The target is a protein containing a halobacterial output domain. Its binding site combines short helical stretches with loops, mixing hydrophobic side chains and exposed prolines with acidic and basic residues.

Target sequence: MAAPSKRSPDPDGDRPSKAIIAAIACHEGVDVTAVEPPAYDPLYSVVDPGALDEIFREHASPTTRVTLTYAGYEVIVFGDGRVEVTDPPTGETVARRFRD

Starting nanobody (VHH): QVQLVESGGGLVQPGGSLRLSCAASRSIDFFTWVGWYRQAPGKERESVASHYLDYFGLYADSVKGRFTISRDNAKNTVYLQMNSLKPEDTAVYYCTTTDGSTLKTSWGQGTQVTVSS

Co-folded model of the target and the binder:
Amino acid sequence: MAAPSKRSPDPDGDRPSKAIIAAIACHEGVDVTAVEPPAYDPLYSVVDPGALDEIFREHASPTTRVTLTYAGYEVIVFGDGRVEVTDPPTGETVARRFRD
Amino acid sequence: QVQLVESGGGLVQPGGSLRLSCAASRSIDFFTWVGWYRQAPGKERESVASHYLDYFGLYADSVKGRFTISRDNAKNTVYLQMNSLKPEDTAVYYCTTTDGSTLKTSWGQGTQVTVSS
């Protein structure tokens, strides 16, 4: 019997949508609660956050990827449970995990 | 224009709990952003919790794991459950809603929370 990977709740994300918001907040140097209108367009403007999260809910292949542009950043969500958000002008990447 | 009325504040000992409620005068729906701010005497107003549309709650680092924002759209009500309260949580707490189409933000009058032995 494999032990479930029960890390304590990670407030940065238990889902891709939250992980994206956390990575944006990190790039911008603001709290996650500040990533909202009017300062920031909602993630819904480029993808339904619920639909995105469903793609990666279970049994996603580790090679599955979703790529989108949001708030001027390049976002890649990986089937192995991570999100990478890159600032194109600087090339700086912030990574977050939504699954252990 | 949305009017917001907060309730549930009061005096509580450290380690205690309070549940704040915010009644909205008009329907809140999927496209309504809701949140809670607080302001302690002599300090700037700070965001405490935000509900990302109707999807999930986000929290300031200082309250993560202790506070939970929720919303009941059928009752036009927003909640903040505050557990494990500390003296530094003492502040006036304000409810907010932001209309997703107009981007106008409404603020409540505030409710005082005091955490003191």
């Amino acid at each position: 019997m494999a032990a479930p990977s029960k890390r304590s709740p990670d407030p940065d994300g238990d889902r891709p949508s939250k992980a994206i918001i956390a990575a944006i907040a990190c790039h911008e140097g603001v709290d996650v609660t500040a990533v909202e209108p009017p300062a920031y367009d909602p993630l819904y403007s480029v993808v339904d956050p619920g639909a995105l999260d469903e793609i990666f809910r279970e049994h996603a292949s580790p090679t599955t990827r979703v790529t989108l542009t949001y708030a001027g950043y390049e976002v890649i969500v990986f089937g192995d449970g991570r999100v990478e958000v890159t600032d194109p002008p600087t090339g700086e990447t912030v990574a977050r995990r939504f699954r252990d | 224009q949305v009017q917001l009325v907060e309730s549930g504040g009061g005096l509580v000992q450290p380690g205690g709990s309070l549940r704040l409620s915010c009644a909205a005068s008009r329907s809140i729906d999927f496209f309504t952003w809701v949140g809670w701010y607080r302001q302690a005497p002599g300090k700037e107003r700070e965001s405490v919790a935000s509900h990302y549309l109707d999807y999930f709650g986000l929290y300031a680092d200082s309250v993560k794991g202790r506070f939970t924002i929720s919303r009941d759209n059928a009752k036009n009500t927003v909640y903040l459950q505050m557990n494990s309260l500390k003296p530094e949580d003492t502040a006036v707490y304000y409810c907010t809603t932001t209309d997703g189409s107009t981007l106008k933000t409404s603020w409540g009058q505030g409710t005082q929370v005091t955490v003191s032995s």

Numbering is sequential along each chain and follows no antibody scheme. All structures and outcomes here are computed, and none is measured.

The starting nanobody reaches the target mainly through CDR2, helped by CDR1 and the framework. Each trial mutates the best design so far, called the parent, and is compared with it. All mutations are in the nanobody.

The first trial pairs Trp33Lys in CDR1 with Leu58Arg in CDR2. The tryptophan rests on target Glu36, Pro37 and Pro42, and the leucine on target Val32. Predicted affinity decreases, and the model cannot place the variant reliably. Charged groups are probably poor substitutes on these largely nonpolar surfaces, even with a glutamate nearby.

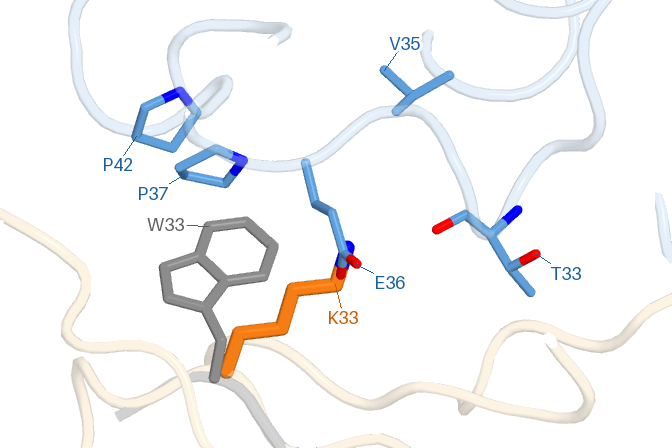
Trp33Lys laid onto the parent's pose near target Glu36, Pro37 and Pro42, with the old side chain gray, the new one orange and target residues blue. Dashes in these pictures mark polar contacts in a single prediction; the text counts only contacts that most of the models share.

Leu53Phe, Tyr55Arg and Phe56Leu all fall in CDR2. Leu53 grazes target Tyr44, Tyr55 hydrogen-bonds to target Asp48 and covers Pro49 and Gly50, and Phe56 lies against target Arg15, Ser17 and Lys18. The variant is far inferior by the score, with no dependable binding mode. Losing the flat rings at 55 and 56 may remove much of the loop's packing surface.

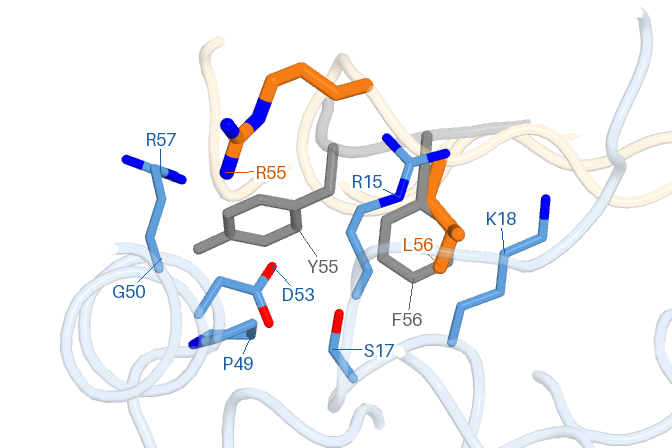
Tyr55Arg and Phe56Leu with target Arg15, Lys18, Pro49 and Asp53.

In CDR3, Gly100Tyr and Thr105Lys replace residues that have no consistent contact with the target. The pair is predicted to boost binding and is carried forward. Tyr100 settles on target Pro37 and Pro42, Lys105 forms a salt bridge with target Glu36, and the nanobody's Tyr52 now also reaches Pro42. Aromatic rings stack well on proline and lysine complements glutamate, so either mutation or both could be responsible.

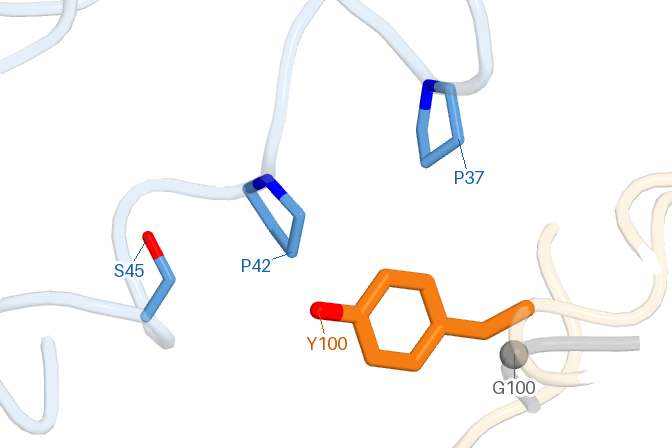
Gly100Tyr beside target Pro37, Pro42 and Ser45.

Trp33Leu and Tyr55Leu exchange aromatic side chains for aliphatic ones. Trp33 spans target Glu36, Pro37 and Pro42, while Tyr55 packs against target Tyr44 and Pro49 and bonds to Asp48. The result is inferior by the score. Leu33 retains only Pro37 and Leu55 only Pro49, and the nanobody's Ser50 loses its contacts. New interactions elsewhere, including a hydrogen bond from framework Tyr37 to target Glu36, apparently do not compensate in this parent.

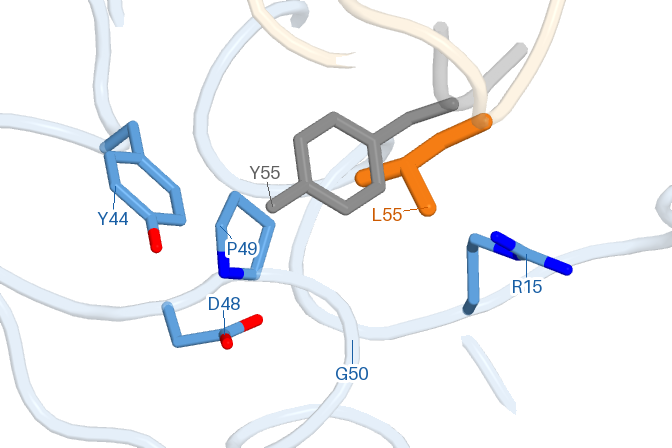
Tyr55Leu among target Tyr44, Asp48 and Pro49.

The next trial combines Ser50His, Gly57Leu and Leu58Ile in CDR2. Ser50 touches target Thr33 and hydrogen-bonds to Glu36, Gly57 skims target Lys18, and Leu58 contacts target Lys18 and Val32. Predicted affinity decreases sharply, and the docking becomes uncertain. The larger residues at 50 and 57 may crowd the interface, and leucine may not tolerate the backbone shape that glycine allows.

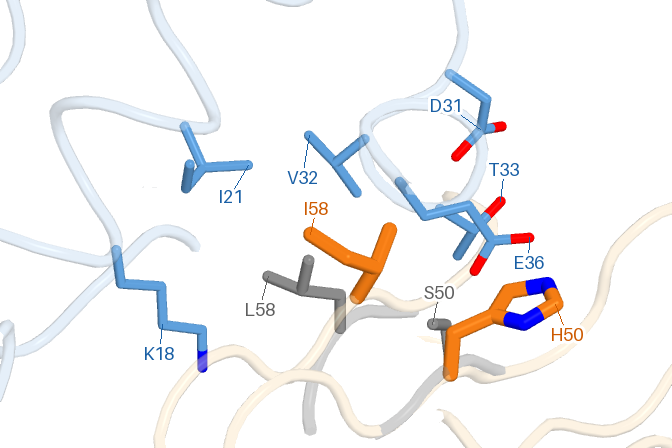
Leu58Ile and Ser50His laid onto the parent's pose near target Lys18, Val32, Thr33 and Glu36.

Tyr52Met and Tyr55Thr in CDR2 come with Thr98Val in CDR3. Tyr52 lies on target Ile21, Pro42 and Leu43 and hydrogen-bonds to the Leu43 backbone. Tyr55 meets target Tyr44, Asp48 and Pro49, while Thr98 only brushes target Pro37. These mutations are predicted to diminish binding, and no clear complex emerges. Methionine cannot reproduce the combined ring and hydroxyl of Tyr52, which is one plausible cause.

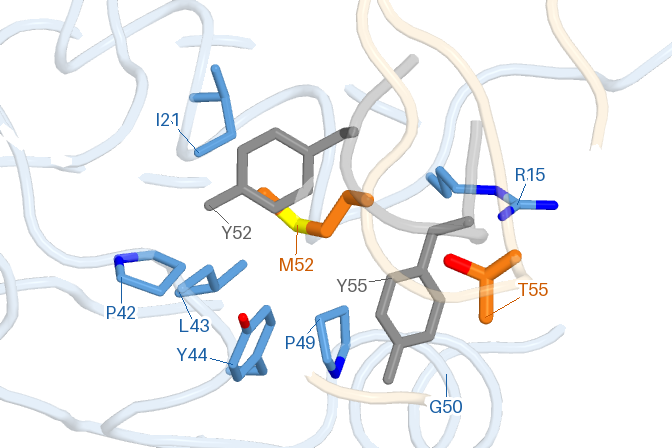
Tyr52Met and Tyr55Thr with target Ile21, Leu43, Tyr44 and Pro49.

Phe30Tyr, Phe56Trp and Leu58Val each stay within a chemical family. Phe30, in CDR1, contacts target Tyr44, Phe56 contacts target Arg15, Ser17 and Lys18, and Leu58 contacts target Lys18 and Val32. By the score the variant is greatly inferior, and its placement is unreliable. Size may matter as much as chemistry, since tryptophan needs more room and valine has less reach.

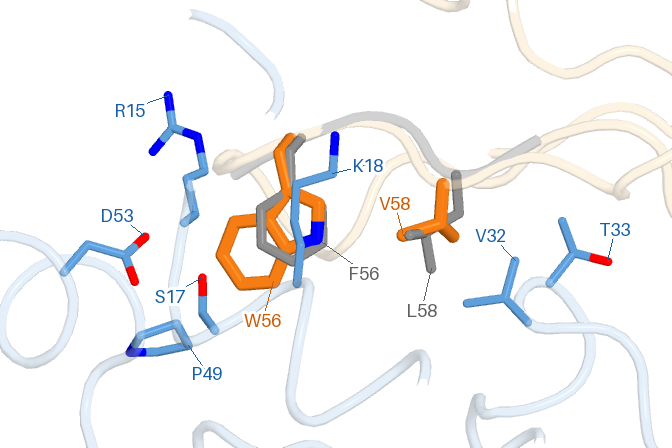
Phe56Trp and Leu58Val near target Arg15, Ser17, Lys18 and Val32.

Thr32Tyr alters a CDR1 residue with no lasting target contact, and Tyr59Gln a CDR2 residue at the fringe of target Val32 and Thr33. Predicted affinity increases, making this the new parent. Tyr32 still has no stable contact, and Gln59 remains peripheral. The backbones of the nanobody's Tyr55 and Asp61 gain hydrogen bonds to target Arg15 and Asp31, respectively, though Asp61 also sits near Asp31's like charge and Ser50 loses its bond to target Glu36. The mutated residues' own contacts do not explain the gain.

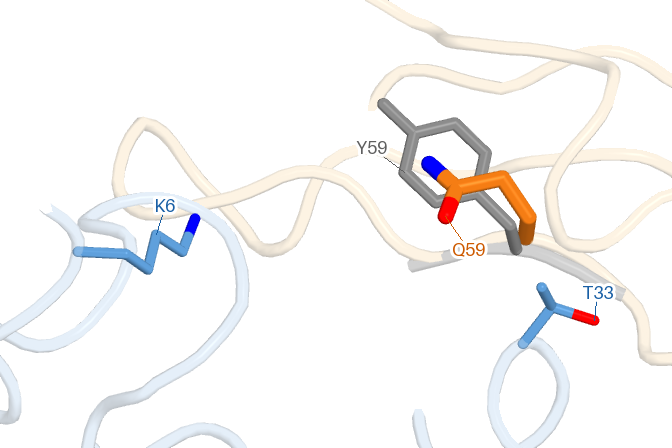
Tyr59Gln with target Lys6 and Thr33.

Ser50Tyr enlarges a residue lying against target Thr33, while Leu103Ser shrinks a CDR3 residue resting on target Pro38. This combination is predicted to diminish binding. Tyr50 keeps Thr33 and adds a hydrogen bond to the backbone of target Val35, but Ser103 hardly reaches target Pro37 and Pro38. The lost nonpolar packing may outweigh the added bond.

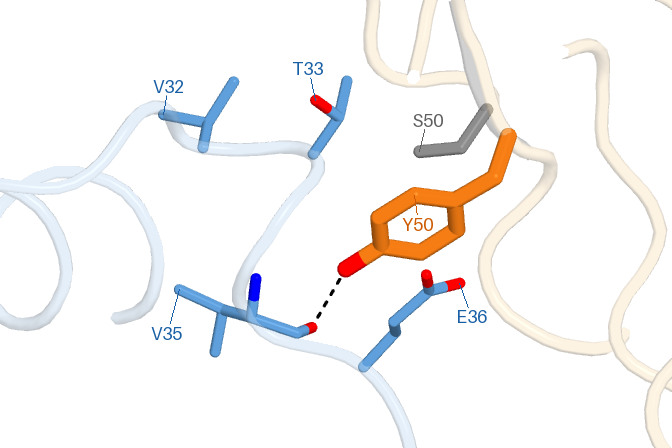
Ser50Tyr near target Thr33, Val35 and Glu36.

Tyr52Thr, Phe56Leu and Leu58Ile return to CDR2. Tyr52 touches target Ile21 and bonds to the Leu43 backbone, Phe56 covers target Arg15, Ser17 and Lys18, and Leu58 meets target Lys18 and Val32. Predicted affinity decreases steeply, leaving the binding mode unresolved. Threonine is probably too short to stand in for Tyr52, and leucine offers no aromatic face to the basic side chains.

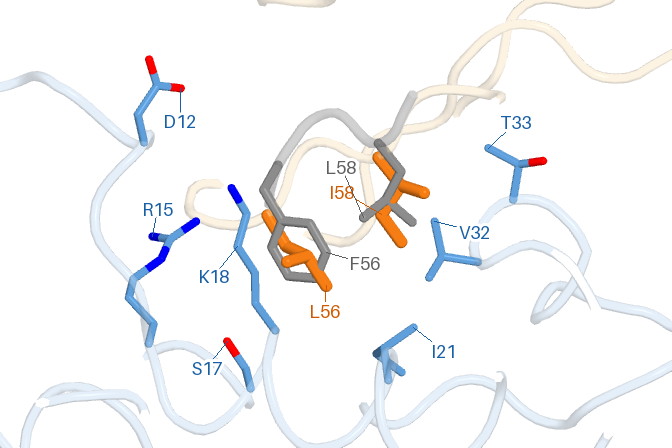
Phe56Leu and Leu58Ile with target Arg15, Lys18, Ile21 and Val32.

Trp33Leu and Tyr55Leu are now tried together with Leu58Ile. In this parent, Trp33 covers target Glu36, Pro37 and Pro42. Tyr55 bonds to target Arg15 and Asp48 and packs on Pro49 and Gly50, while Leu58 touches target Lys18 and Val32. The variant is superior by the score, and all three mutations are kept.

Leu33 contacts only Glu36, but the nanobody's Tyr32 now lies on Pro37 and Pro42 and hydrogen-bonds to the backbone of target Leu43, a bond that Tyr52 gives up. Leu55 preserves the packing and the backbone bond to Arg15, and Ile58 adds target Thr33. Removing the tryptophan may make room for Tyr32, which was absent when these leucines were first tried, although Ile58 could also account for the difference.

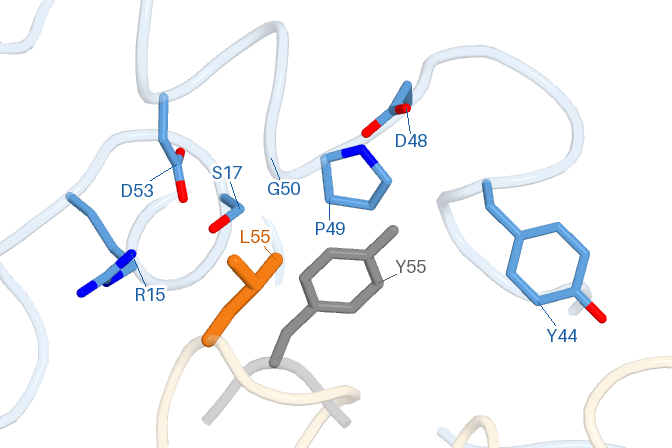
Tyr55Leu with target Arg15, Asp48, Pro49 and Gly50.

Leu53Ile and Leu103Thr introduce side chains that branch close to the backbone. Leu53 rests on target Pro49, and Leu103 on target Pro37 and Pro42. Here predicted affinity decreases. Thr103 keeps both prolines, but Ile53 loses steady contact, and the nanobody's Tyr52 and Leu55 slip from target Ile21 and Gly50, respectively. This suggests a looser fit of CDR2.

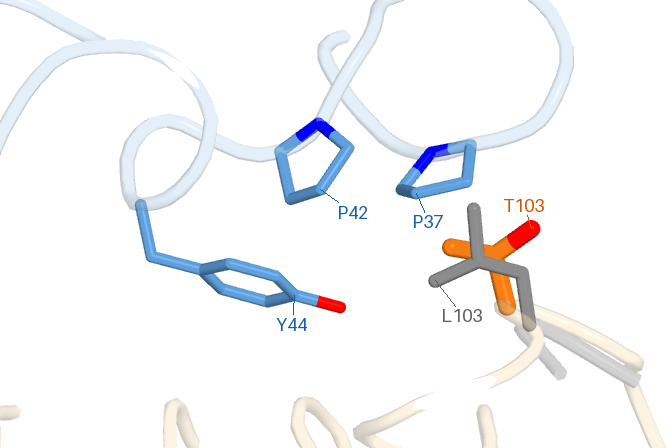
Leu103Thr beside target Pro37, Pro42 and Tyr44.

Tyr52Arg is paired with Leu103Ala. The tyrosine packs on target Ile21 and now bonds to the Val35 backbone, while the leucine covers target Pro37 and Pro42. The pair is predicted to diminish binding greatly, and the model settles on no trustworthy arrangement. Arginine would bring a charge into hydrophobic surroundings, and alanine would likely leave the prolines uncovered.

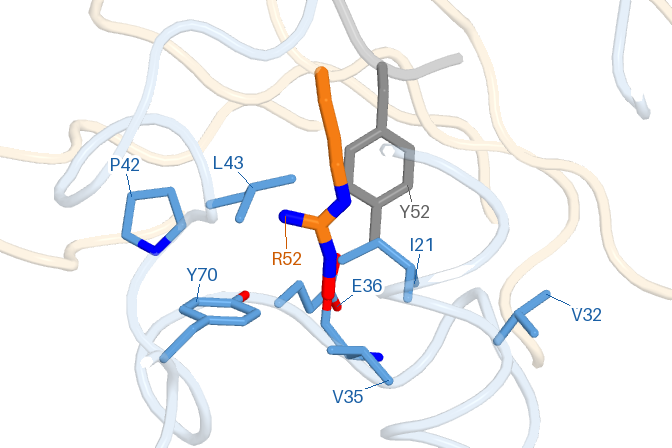
Tyr52Arg among target Ile21, Val35, Glu36 and Leu43.

Phe56Trp and Gly57Ile add bulk at adjacent positions. Phe56 sits on target Arg15, Ser17 and Lys18, and the Gly57 backbone hydrogen-bonds to that lysine. The variant is much inferior by the score and cannot be positioned with confidence. The loop probably passes too close to the target here to accommodate the extra atoms.

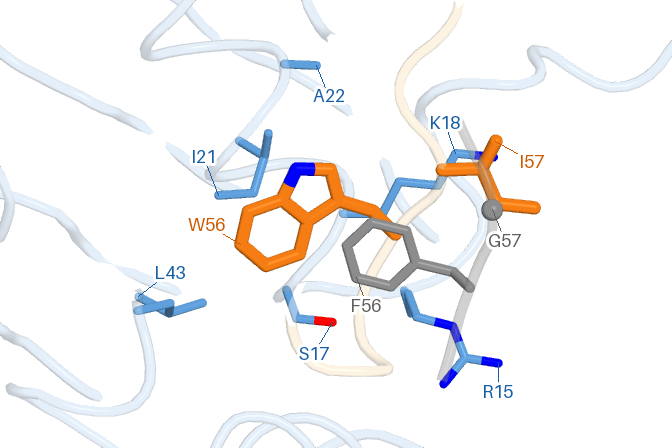
Phe56Trp and Gly57Ile laid onto the parent's pose near target Arg15, Ser17, Lys18 and Ile21.

Tyr32Ala and Tyr100Pro replace tyrosines in CDR1 and CDR3. Tyr32 packs against target Pro37, Pro42 and Tyr44 and bonds to the Leu43 backbone. Tyr100 also lies on Tyr44 and hydrogen-bonds to it through its own backbone. A large decrease in predicted affinity follows, with no convincing pose. Both rings are lost, and proline also restricts the loop and lacks a backbone hydrogen to donate.

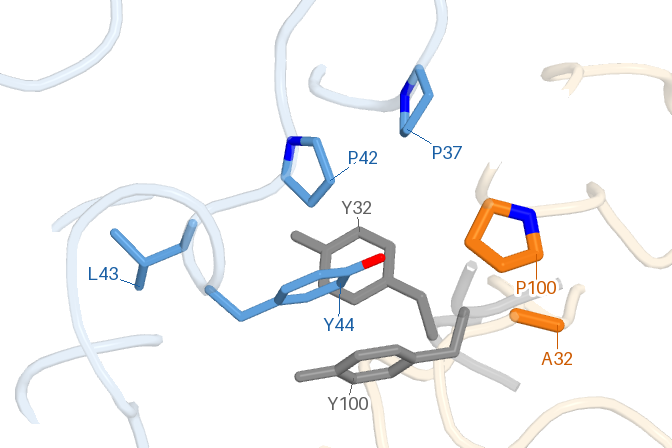
Tyr32Ala and Tyr100Pro with target Pro37, Pro42, Leu43 and Tyr44.

Ser50Gly accompanies two reversions, Leu55Tyr and Ile58Leu. Ser50 lightly touches target Glu36, Leu55 packs on target Pro49 and Gly50 with a backbone bond to Arg15, and Ile58 contacts target Lys18, Val32 and Thr33. Together they are predicted to diminish binding substantially. Tyr55 regains its bond to target Asp48, but the nanobody shifts, Leu58 keeps only Lys18, and Tyr32 loses target Leu43 and Tyr44. A recovered hydrogen bond seems unable to offset the altered fit.

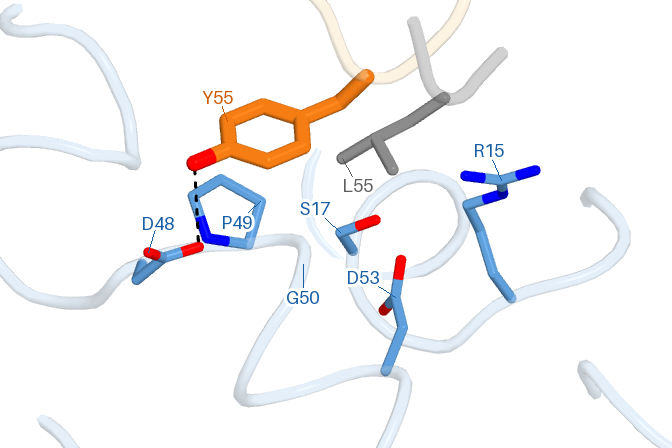
Leu55Tyr near target Arg15, Asp48, Pro49 and Gly50.

The best design overall carries Thr32Tyr, Trp33Leu, Tyr55Leu, Leu58Ile, Tyr59Gln, Gly100Tyr and Thr105Lys. It is far superior to the starting nanobody by the score, though its modelled interface is only moderately confident.

Final nanobody: QVQLVESGGGLVQPGGSLRLSCAASRSIDFFYLVGWYRQAPGKERESVASHYLDLFGIQADSVKGRFTISRDNAKNTVYLQMNSLKPEDTAVYYCTTTDYSTLKKSWGQGTQVTVSS

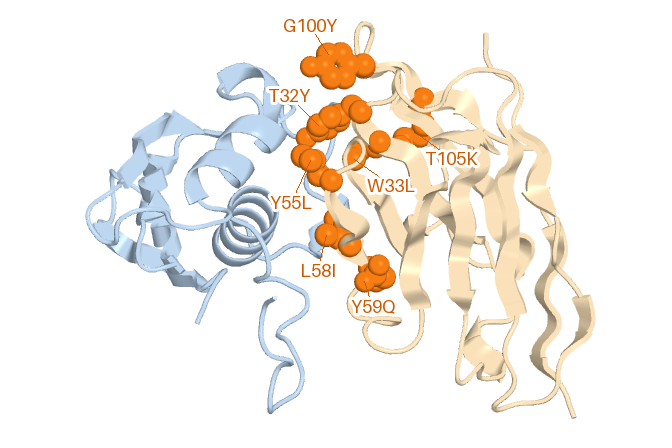
The final complex, with the target pale blue, the nanobody pale orange and side chains that differ from the start as orange spheres.

The predictions favor a binder that covers the target's Pro37, Pro42 and Tyr44 with aromatic and aliphatic side chains, here Tyr32, Tyr100 and Leu103. Target Glu36 is partnered by the nanobody's Lys105 and Tyr37, with Leu33 packed alongside. In CDR2, they favor tyrosine at 52 against target Ile21, leucines at 53 and 55 over target Pro49, and phenylalanine at 56 against target Arg15, Ser17 and Lys18. Glycine suits 57, and isoleucine at 58 reaches target Val32 and Thr33.

The predictions argue against charges on the nonpolar contacts, any tested replacement of Tyr52, Phe56 or Gly57, smaller residues at 103, and removing Tyr32 and Tyr100 together. Every trial changed several residues, so these preferences are inferences, and they depend on context: the leucines at 33 and 55 are favored only in the design that also has Tyr32, Ile58 and Gln59.